Designing a small protein against the helix and strand face of an acyl-CoA thioesterase

This site poses two chemical problems side by side. A strand of the target offers backbone amides and carbonyls, which need partners at the right spacing and angle. The helical surface beside it mixes greasy side chains with polar amides, and covering a polar group costs energy unless something replaces the water it loses. The target is an acyl-CoA thioesterase from Bacteroidota, or possibly one domain of it. Every structure and every effect on binding described here is a computational prediction, not a measurement.

The target sequence is MKSEVYEKTIQVKAEHLDALQHVNNVVFLQWVQDIAGEHWLSKSNDAFNQKFYWVVLDHHIEYKGQAFLSDSIIVKTYVERNEGVRSLRVVEFFNNDKCIVKAKTNWCLIDKARQRPTRVPKEVDDMFFTDL

The starting binder, a minibinder of 94 residues, is MKLQDVSLKVLLDALNKIGLANAKILDITIDYEEGEPDEDGNPRVKQLFIIVVKDKKGKRKRYTITAFVLDKNVKDDEAVLLEKGEITEEDLNN

The predicted pose of the binder on its target:
């Protein structure tokens, strides 16, 4: 199986910067959560989103480089695997073809009616994985 | 505001207050642990932030920050910071 990759470009603006004129480390985490939501909405449907939602269980983010005003950052995300109630997502940030930030996030699928974790169904696997 | 978004605001505020906002941060781990609910059934969530930095000498240090958030009615996206807990610092061996 091959993970479906979602990609976008972010232009670094002044509002993203810390006092040292680098993209704030916490802004990268906000972007991690944002692109995960965008990718989910690009694959899911209203019926599914009325029954389920996702919550974060944990983040691990590695800072390998920095980004500056007016940089164009390519952000790529994919689901690495689904197991039980969990979906392990990778987000990678590229500046000039170098990975400057990499994050792994465990998302948990919640059944809205029950307000409890629920197993990630095969329908979700079909959204994020393709046969080779 | 959803819990994970409150978590990021808590992290940013904590980094600013303890002087790590401009540190060379190597990685951050955020972990969420659900605690016992309040009187109204709203879950209390313990957030653990683990931040590894590199100092001017190239040595690594680990900071652990705890925070407690009341997650009021998850479907209404209402989470509120209750208190920031203990901060610890640890030198990492090579």
């Amino acid at each position: 199986m091959k993970s479906e990759v979602y990609e976008k470009t972010i232009q670094v603006k002044a509002e993203h910067l810390d006092a040292l004129q680098h993209v704030n480390n916490v802004v990268f985490l906000q972007w991690v959560q944002d692109i995960a939501g965008e990718h989910w909405l690009s694959k899911s449907n209203d019926a599914f989103n009325q029954k389920f939602y996702w919550v974060v269980l944990d983040h691990h983010i590695e800072y390998k480089g920095q980004a500056f005003l007016s940089d164009s950052i390519i952000v790529k995300t994919y689901v690495e695997r689904n197991e039980g109630v969990r979906s392990l997502r990778v987000v990678e940030f590229f500046n000039n073809d170098k990975c400057i930030v990499k994050a792994k996030t465990n998302w948990c699928l919640i059944d809205k009616a029950r307000q409890r974790p629920t197993r990630v169904p095969k329908e979700v696997d079909d959204m994020f994985f393709t046969d080779l | 505001m959803k819990l994970q978004d409150v978590s990021l605001k808590v992290l940013l505020d904590a980094l600013n207050k303890i002087g790590l906002a401009n540190a060379k941060i190597l990685d951050i781990t955020i972990d969420y642990e659900e605690g016992e609910p309040d009187e109204d059934g709203n879950p209390r969530v313990k957030q653990l932030f683990i931040i590894v930095v590199k100092d001017k000498k190239g040595k690594r240090k680990r900071y652990t920050i705890t925070a407690f958030v009341l997650d009021k009615n998850v479907k209404d996206d209402e989470a509120v910071l209750l208190e920031k807990g203990e901060i610890t610092e640890e030198d990492l061996n090579n």

The binder's first strand runs along the target's strand, with L26, I28, I30 and Y32 making backbone hydrogen bonds to target Y63, I61, H59 and L57, respectively. From the binder's first helix, L8, L11 and L12 gather on target V26, while Q4 rests against target Q33. Each mutant is made from the current lead, initially this design, and compared with it. Replacements always refer to the binder.

For L8V+I30E, predicted affinity falls far below that of the current lead. In the lead, L8 rests on target V26, L29 and Q30, and I30 lies against target H59. The mutant has no reliable modelled pose, so its contacts cannot be read. Valine has less reach than leucine, and glutamate puts a charge where hydrocarbon was. Either could be responsible.

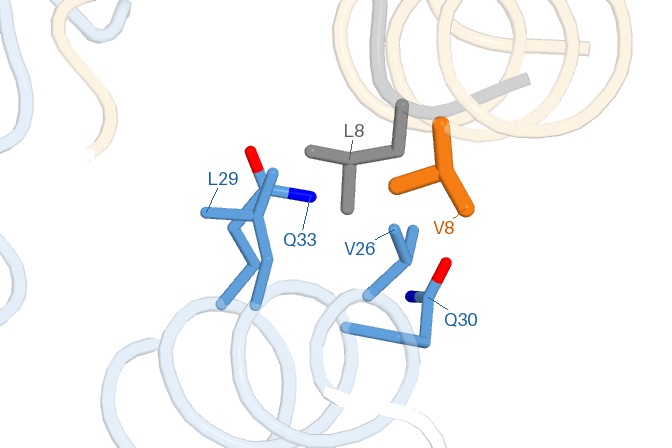
L8V beside target V26, L29, Q30 and Q33, with the old side chain in gray, the new one in orange and target residues in blue. Here and below, any dashes link polar atoms that lie close in one sampled model; the text follows the consensus of the predictions, so the two can differ.

The interaction made by the Q4R mutant is predicted to lose much of its strength. The glutamine lies against target Q33, whereas the arginine lies against target V55. This single replacement accounts for the loss, though the exchange of partners does not make the cause clear.

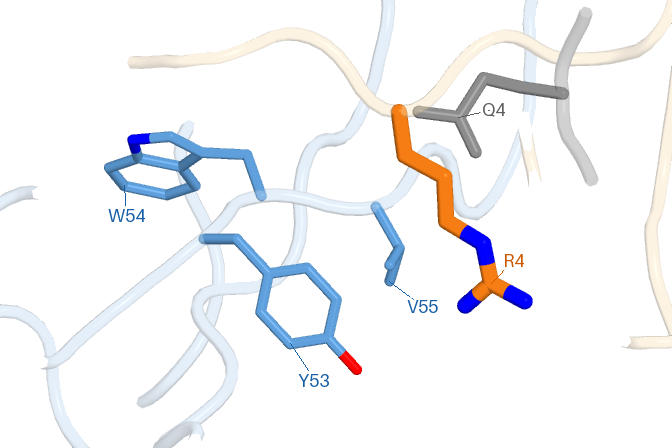
Q4R with target Y53, W54 and V55, the old binder laid onto the new pose.

With D5Y+I25L, computed binding is greatly diminished. Binder D5 only grazes target Q30 and Q33, while the tyrosine settles on Q33, and binder L25 keeps the isoleucine's partners, target N25 and Y63. The pose shifts, however. Binder Q4 leaves Q33 for a backbone hydrogen bond with target V56, binder V6 picks up Q33 and H59, and binder Y32 loses its backbone bond to target L57. The new contacts apparently do not repay the disturbance.

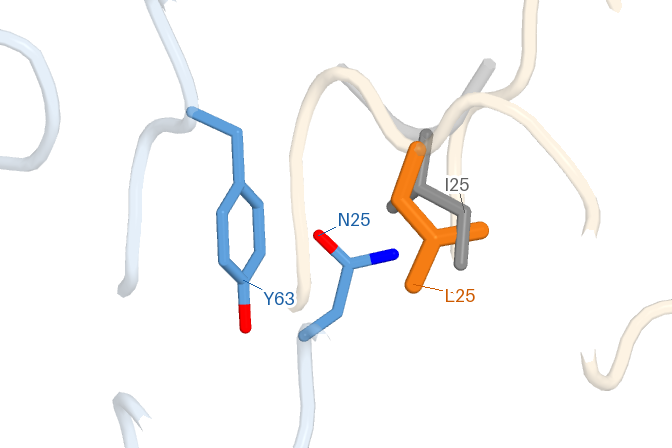
I25L with target N25 and Y63.

The D5V+I30L mutant is expected to bind far less strongly. It gives up the marginal contact made by D5 and alters the side chain lying on target H59, and no dependable pose emerges. Leucine is as greasy as isoleucine but lacks the branch near the backbone that suits a strand. That may matter, though D5V could also be the cause.

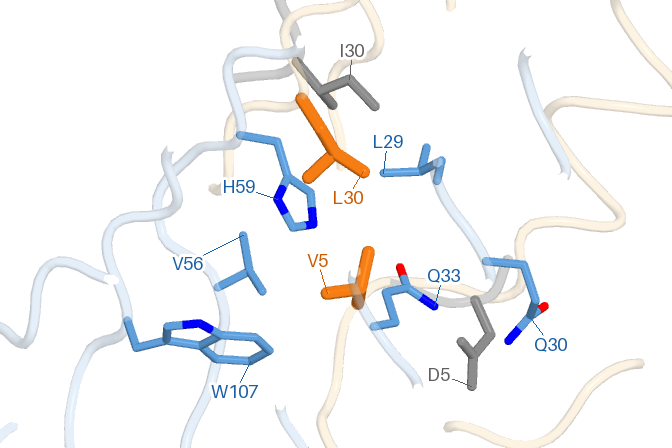
I30L and D5V with target L29, Q30, Q33, V56, H59 and W107.

For A23L+I30Y, predicted affinity is greatly reduced. Binder A23 has no steady contact with the target, while I30 both pairs with and leans on target H59. Again the complex cannot be modelled with confidence. An aromatic ring may be too bulky here, although the larger residue at position 23 could instead disturb the binder's own fold.

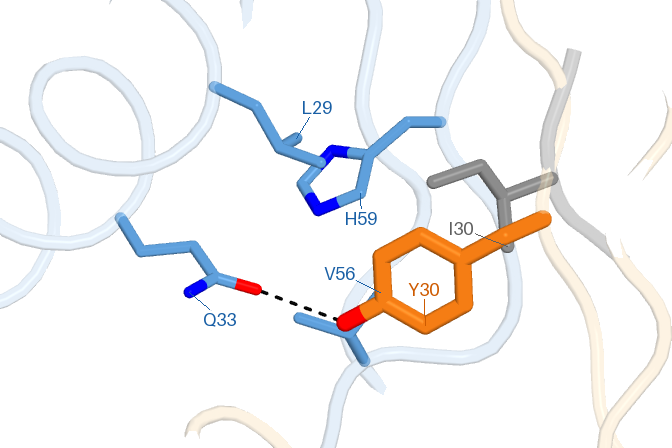
I30Y with target L29, Q33, V56 and H59.

The L26S mutant makes a much weaker predicted interaction, with no trustworthy pose. Binder L26 bonds to target Y63 through its backbone, which serine could do equally well, so the contacts do not explain the loss. A small polar residue may support this end of the strand less well.

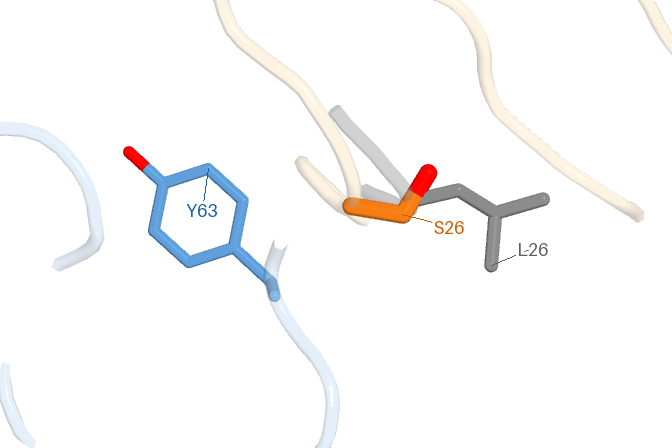
L26S with target Y63, the mutant laid onto the earlier design's pose.

With L8M+L15E, computed binding is enhanced, and this mutant becomes the current lead. The flexible methionine keeps the leucine's contacts with target V26 and Q30, though not with L29. Binder L15 hardly reaches target V26, whereas the glutamate hydrogen bonds to target N24 and N25. A carboxylate is a natural acceptor for asparagine amides, so an underused greasy residue seems to have become a useful polar one. Since the replacements arrive together, neither can be given the credit.

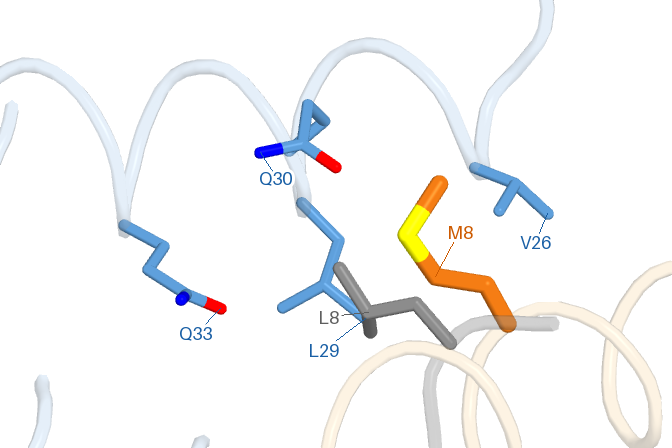
L8M with target V26, L29, Q30 and Q33.

The Q4L+A21W mutant is predicted to bind much less strongly. The leucine keeps the glutamine's contact with target Q33 and adds L29 and Q30, while the tryptophan, like the alanine before it, only brushes target L20. Wider contact does not guarantee a better design. Leucine may cover polar amides without satisfying them, or tryptophan may strain its loop.

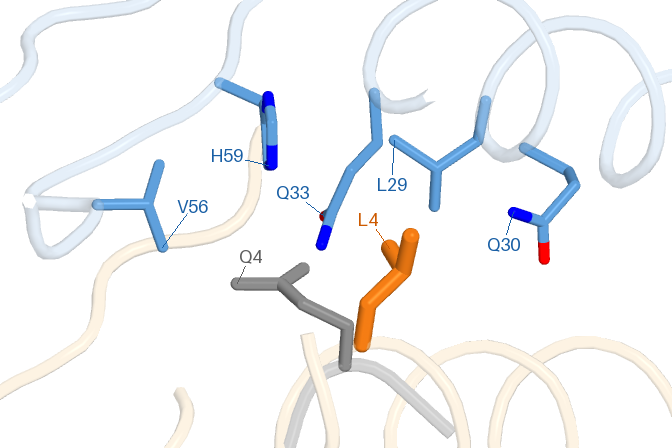
Q4L with target L29, Q30, Q33, V56 and H59.

For M8V+L20Y, predicted affinity is diminished. The valine touches target V26 and L29 but loses the methionine's contact with Q30. The tyrosine holds no steady contact, whereas binder L20 grazes target L20 and N25. Elsewhere, binder Y32 gains target D58, and binder E15 loses its bond to N25. Valine is short and sits less comfortably in a helix, a plausible but unproven cause.

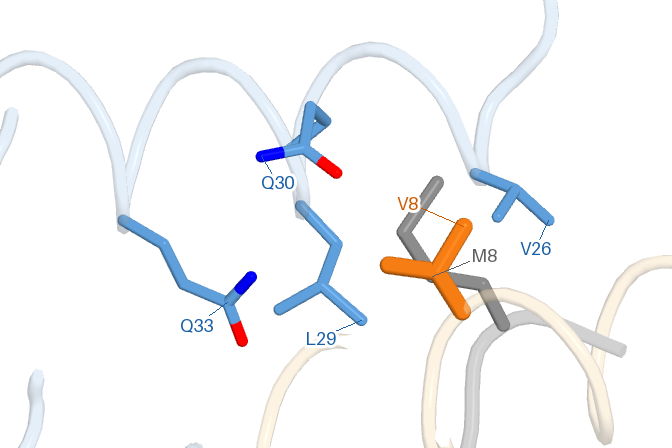
M8V with target V26, L29, Q30 and Q33.

The interaction made by the E34Y mutant gains predicted strength, and it becomes the current lead. Binder E34 has no steady partner, but the tyrosine lies on target V55 and hydrogen bonds to the backbone of target V56. Binder M8 now also reaches target L29, and binder Y32 reaches D58. This time the gain belongs to a single replacement. Tyrosine likely suits the spot because it can both cover a greasy valine and satisfy a backbone polar group, extending the interface along the strand.

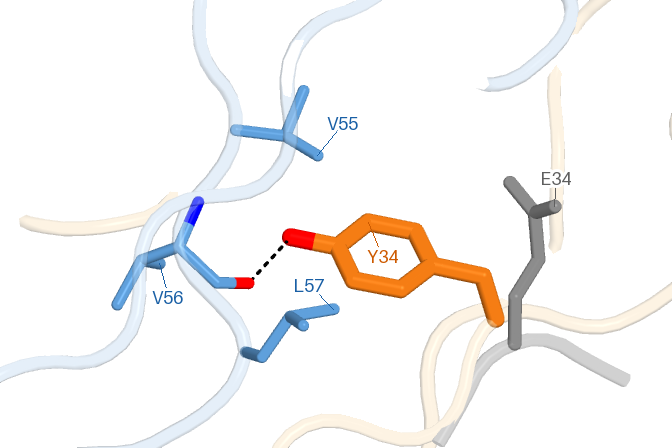
E34Y with target V55, V56 and L57.

With Q4R+D71R, computed binding is essentially unaffected, and the lead stays. Binder R4 keeps the contact with target Q33 and adds a salt bridge to target D34. Binder R71 just reaches target V55, where the aspartate had no steady contact. Binder Y34 gains packing on V56, while M8 loses L29. Exposed salt bridges often yield little, since water already solvates both charges. Q4R alone was very costly in the starting design, so its effect evidently depends on the surrounding sequence.

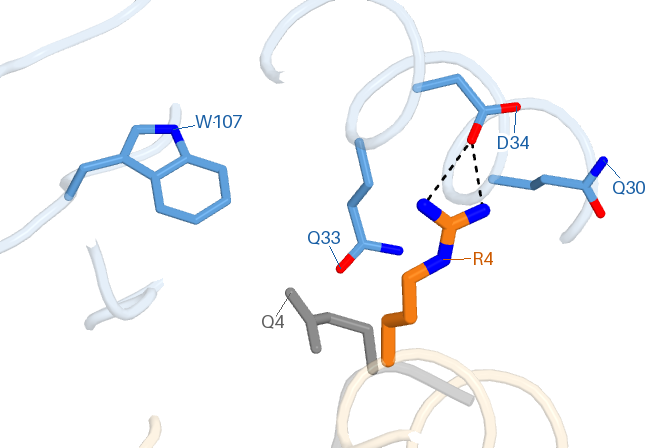
Q4R with target Q30, Q33, D34 and W107.

The D27E mutant is expected to bind about as strongly as the current lead, and is not kept. The aspartate skims target H60 through Y63, while the longer glutamate hydrogen bonds to H60. Meanwhile binder E15 loses its bond to target N25. The two changes may cancel, or neither bond may be worth much.

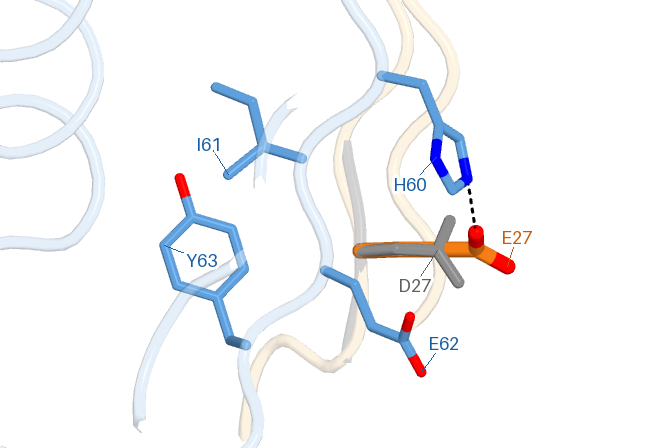
D27E with target H60, I61, E62 and Y63.

For M8H+I30K, predicted affinity drops sharply. The lead's M8 covers target V26, L29 and Q30, and its I30 lies on target H59, but the mutant cannot be placed reliably. Both replacements bring polar groups into close packing. Every mutant so far that alters I30 has lost a dependable pose, which suggests a demanding position, although each carries a second replacement.

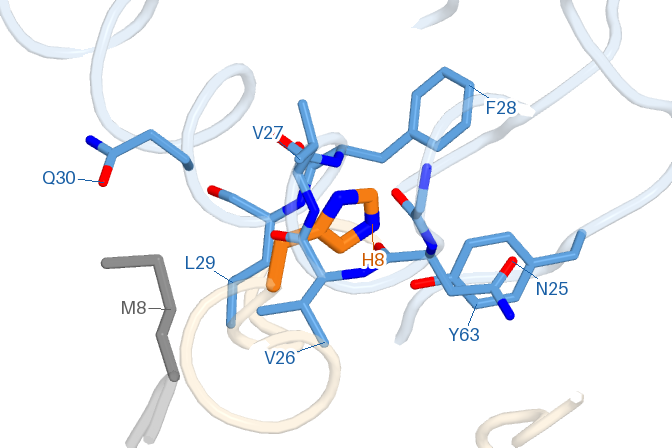
M8H with target N24 through Q30 and Y63, the mutant laid onto the earlier design's pose.

The A23V mutant keeps roughly the predicted strength of the current lead, which stays in place. Neither alanine nor valine makes steady contact with the target, so little change is unsurprising. Binder Y34 gains packing on target V56 and E15 again loses its bond to N25, hinting that this bond is dispensable.

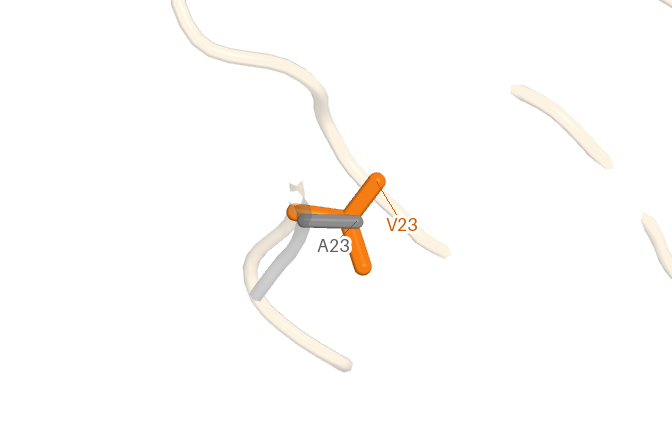
A23V, with no target residue close enough to be drawn.

With E15F+L26A, computed binding is about unchanged, and the pair is not carried forward. The phenylalanine trades the glutamate's bonds to target N24 and N25 for packing on V26 and L29. The pose shifts, and binder position 26 now bonds to the backbone of target I61 instead of Y63. Binder Q4 gains target V56 and W107, while binder M8 and L12 leave V26 and binder I25 leaves N25. This looks like an alternative arrangement of similar worth, so neither E15 nor L26 is indispensable when both change together.

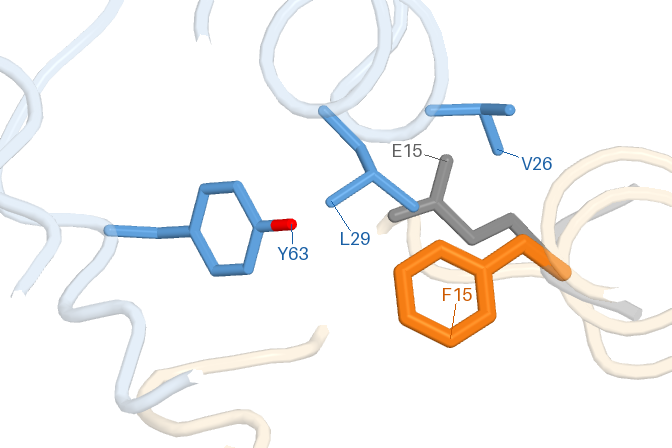
E15F with target V26, L29 and Y63, the old binder laid onto the new pose.

The L20H mutant is predicted to bind about as strongly as the current lead, and is not kept either. The leucine barely meets target D18 and L20, whereas the histidine rests against both, and binder E15 gains contact with target V26. Closer contact at this rim of the site seems to add little.

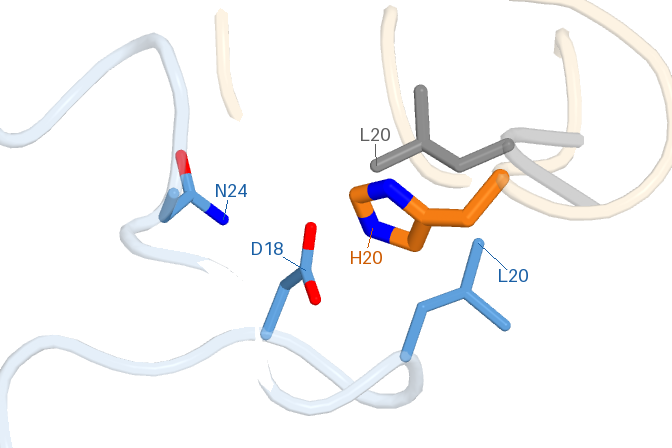
L20H with target D18, L20 and N24.

The best design overall is therefore L8M+L15E+E34Y. It has a confidently modelled interface and is predicted to bind far better than the start.

Its sequence is MKLQDVSMKVLLDAENKIGLANAKILDITIDYEYGEPDEDGNPRVKQLFIIVVKDKKGKRKRYTITAFVLDKNVKDDEAVLLEKGEITEEDLNN

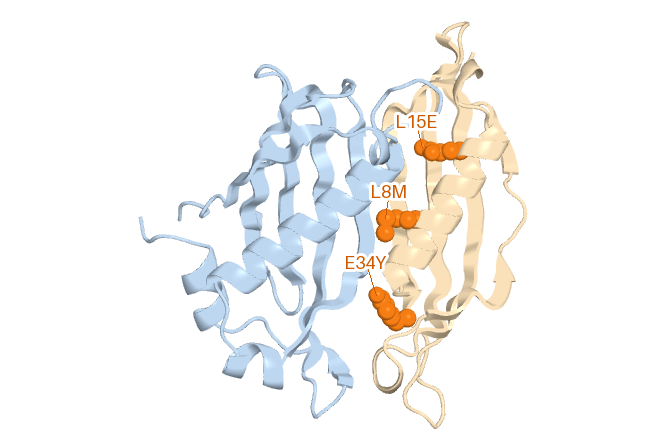
The whole final complex, with the target in pale blue, the binder in pale orange and the side chains that differ from the start as orange spheres.

The predictions favor a binder whose strand pairs with target L57, H59, I61 and Y63 through binder Y32, I30, I28 and L26. Along that strand they favor greasy side chains at 25 and 28 against target Y63, isoleucine at 30 against H59, and tyrosines at 32 and 34. The clearest single gain comes from Y34, which offers packing to target V55 and a hydrogen bond to V56. On the helix, they favor methionine at 8 and leucines at 11 and 12 around target V26, with glutamine at 4 against Q33. Glutamate at 15 suits target N24 and N25, though phenylalanine is tolerated alongside L26A.

The predictions argue against serine at 26 and, less firmly because they were tested only in pairs, against replacing I30 or D5 and placing valine or histidine at 8. Arginine at 4 is harmful or neutral depending on context, and added contacts from binder positions 20 and 27 bring no predicted benefit.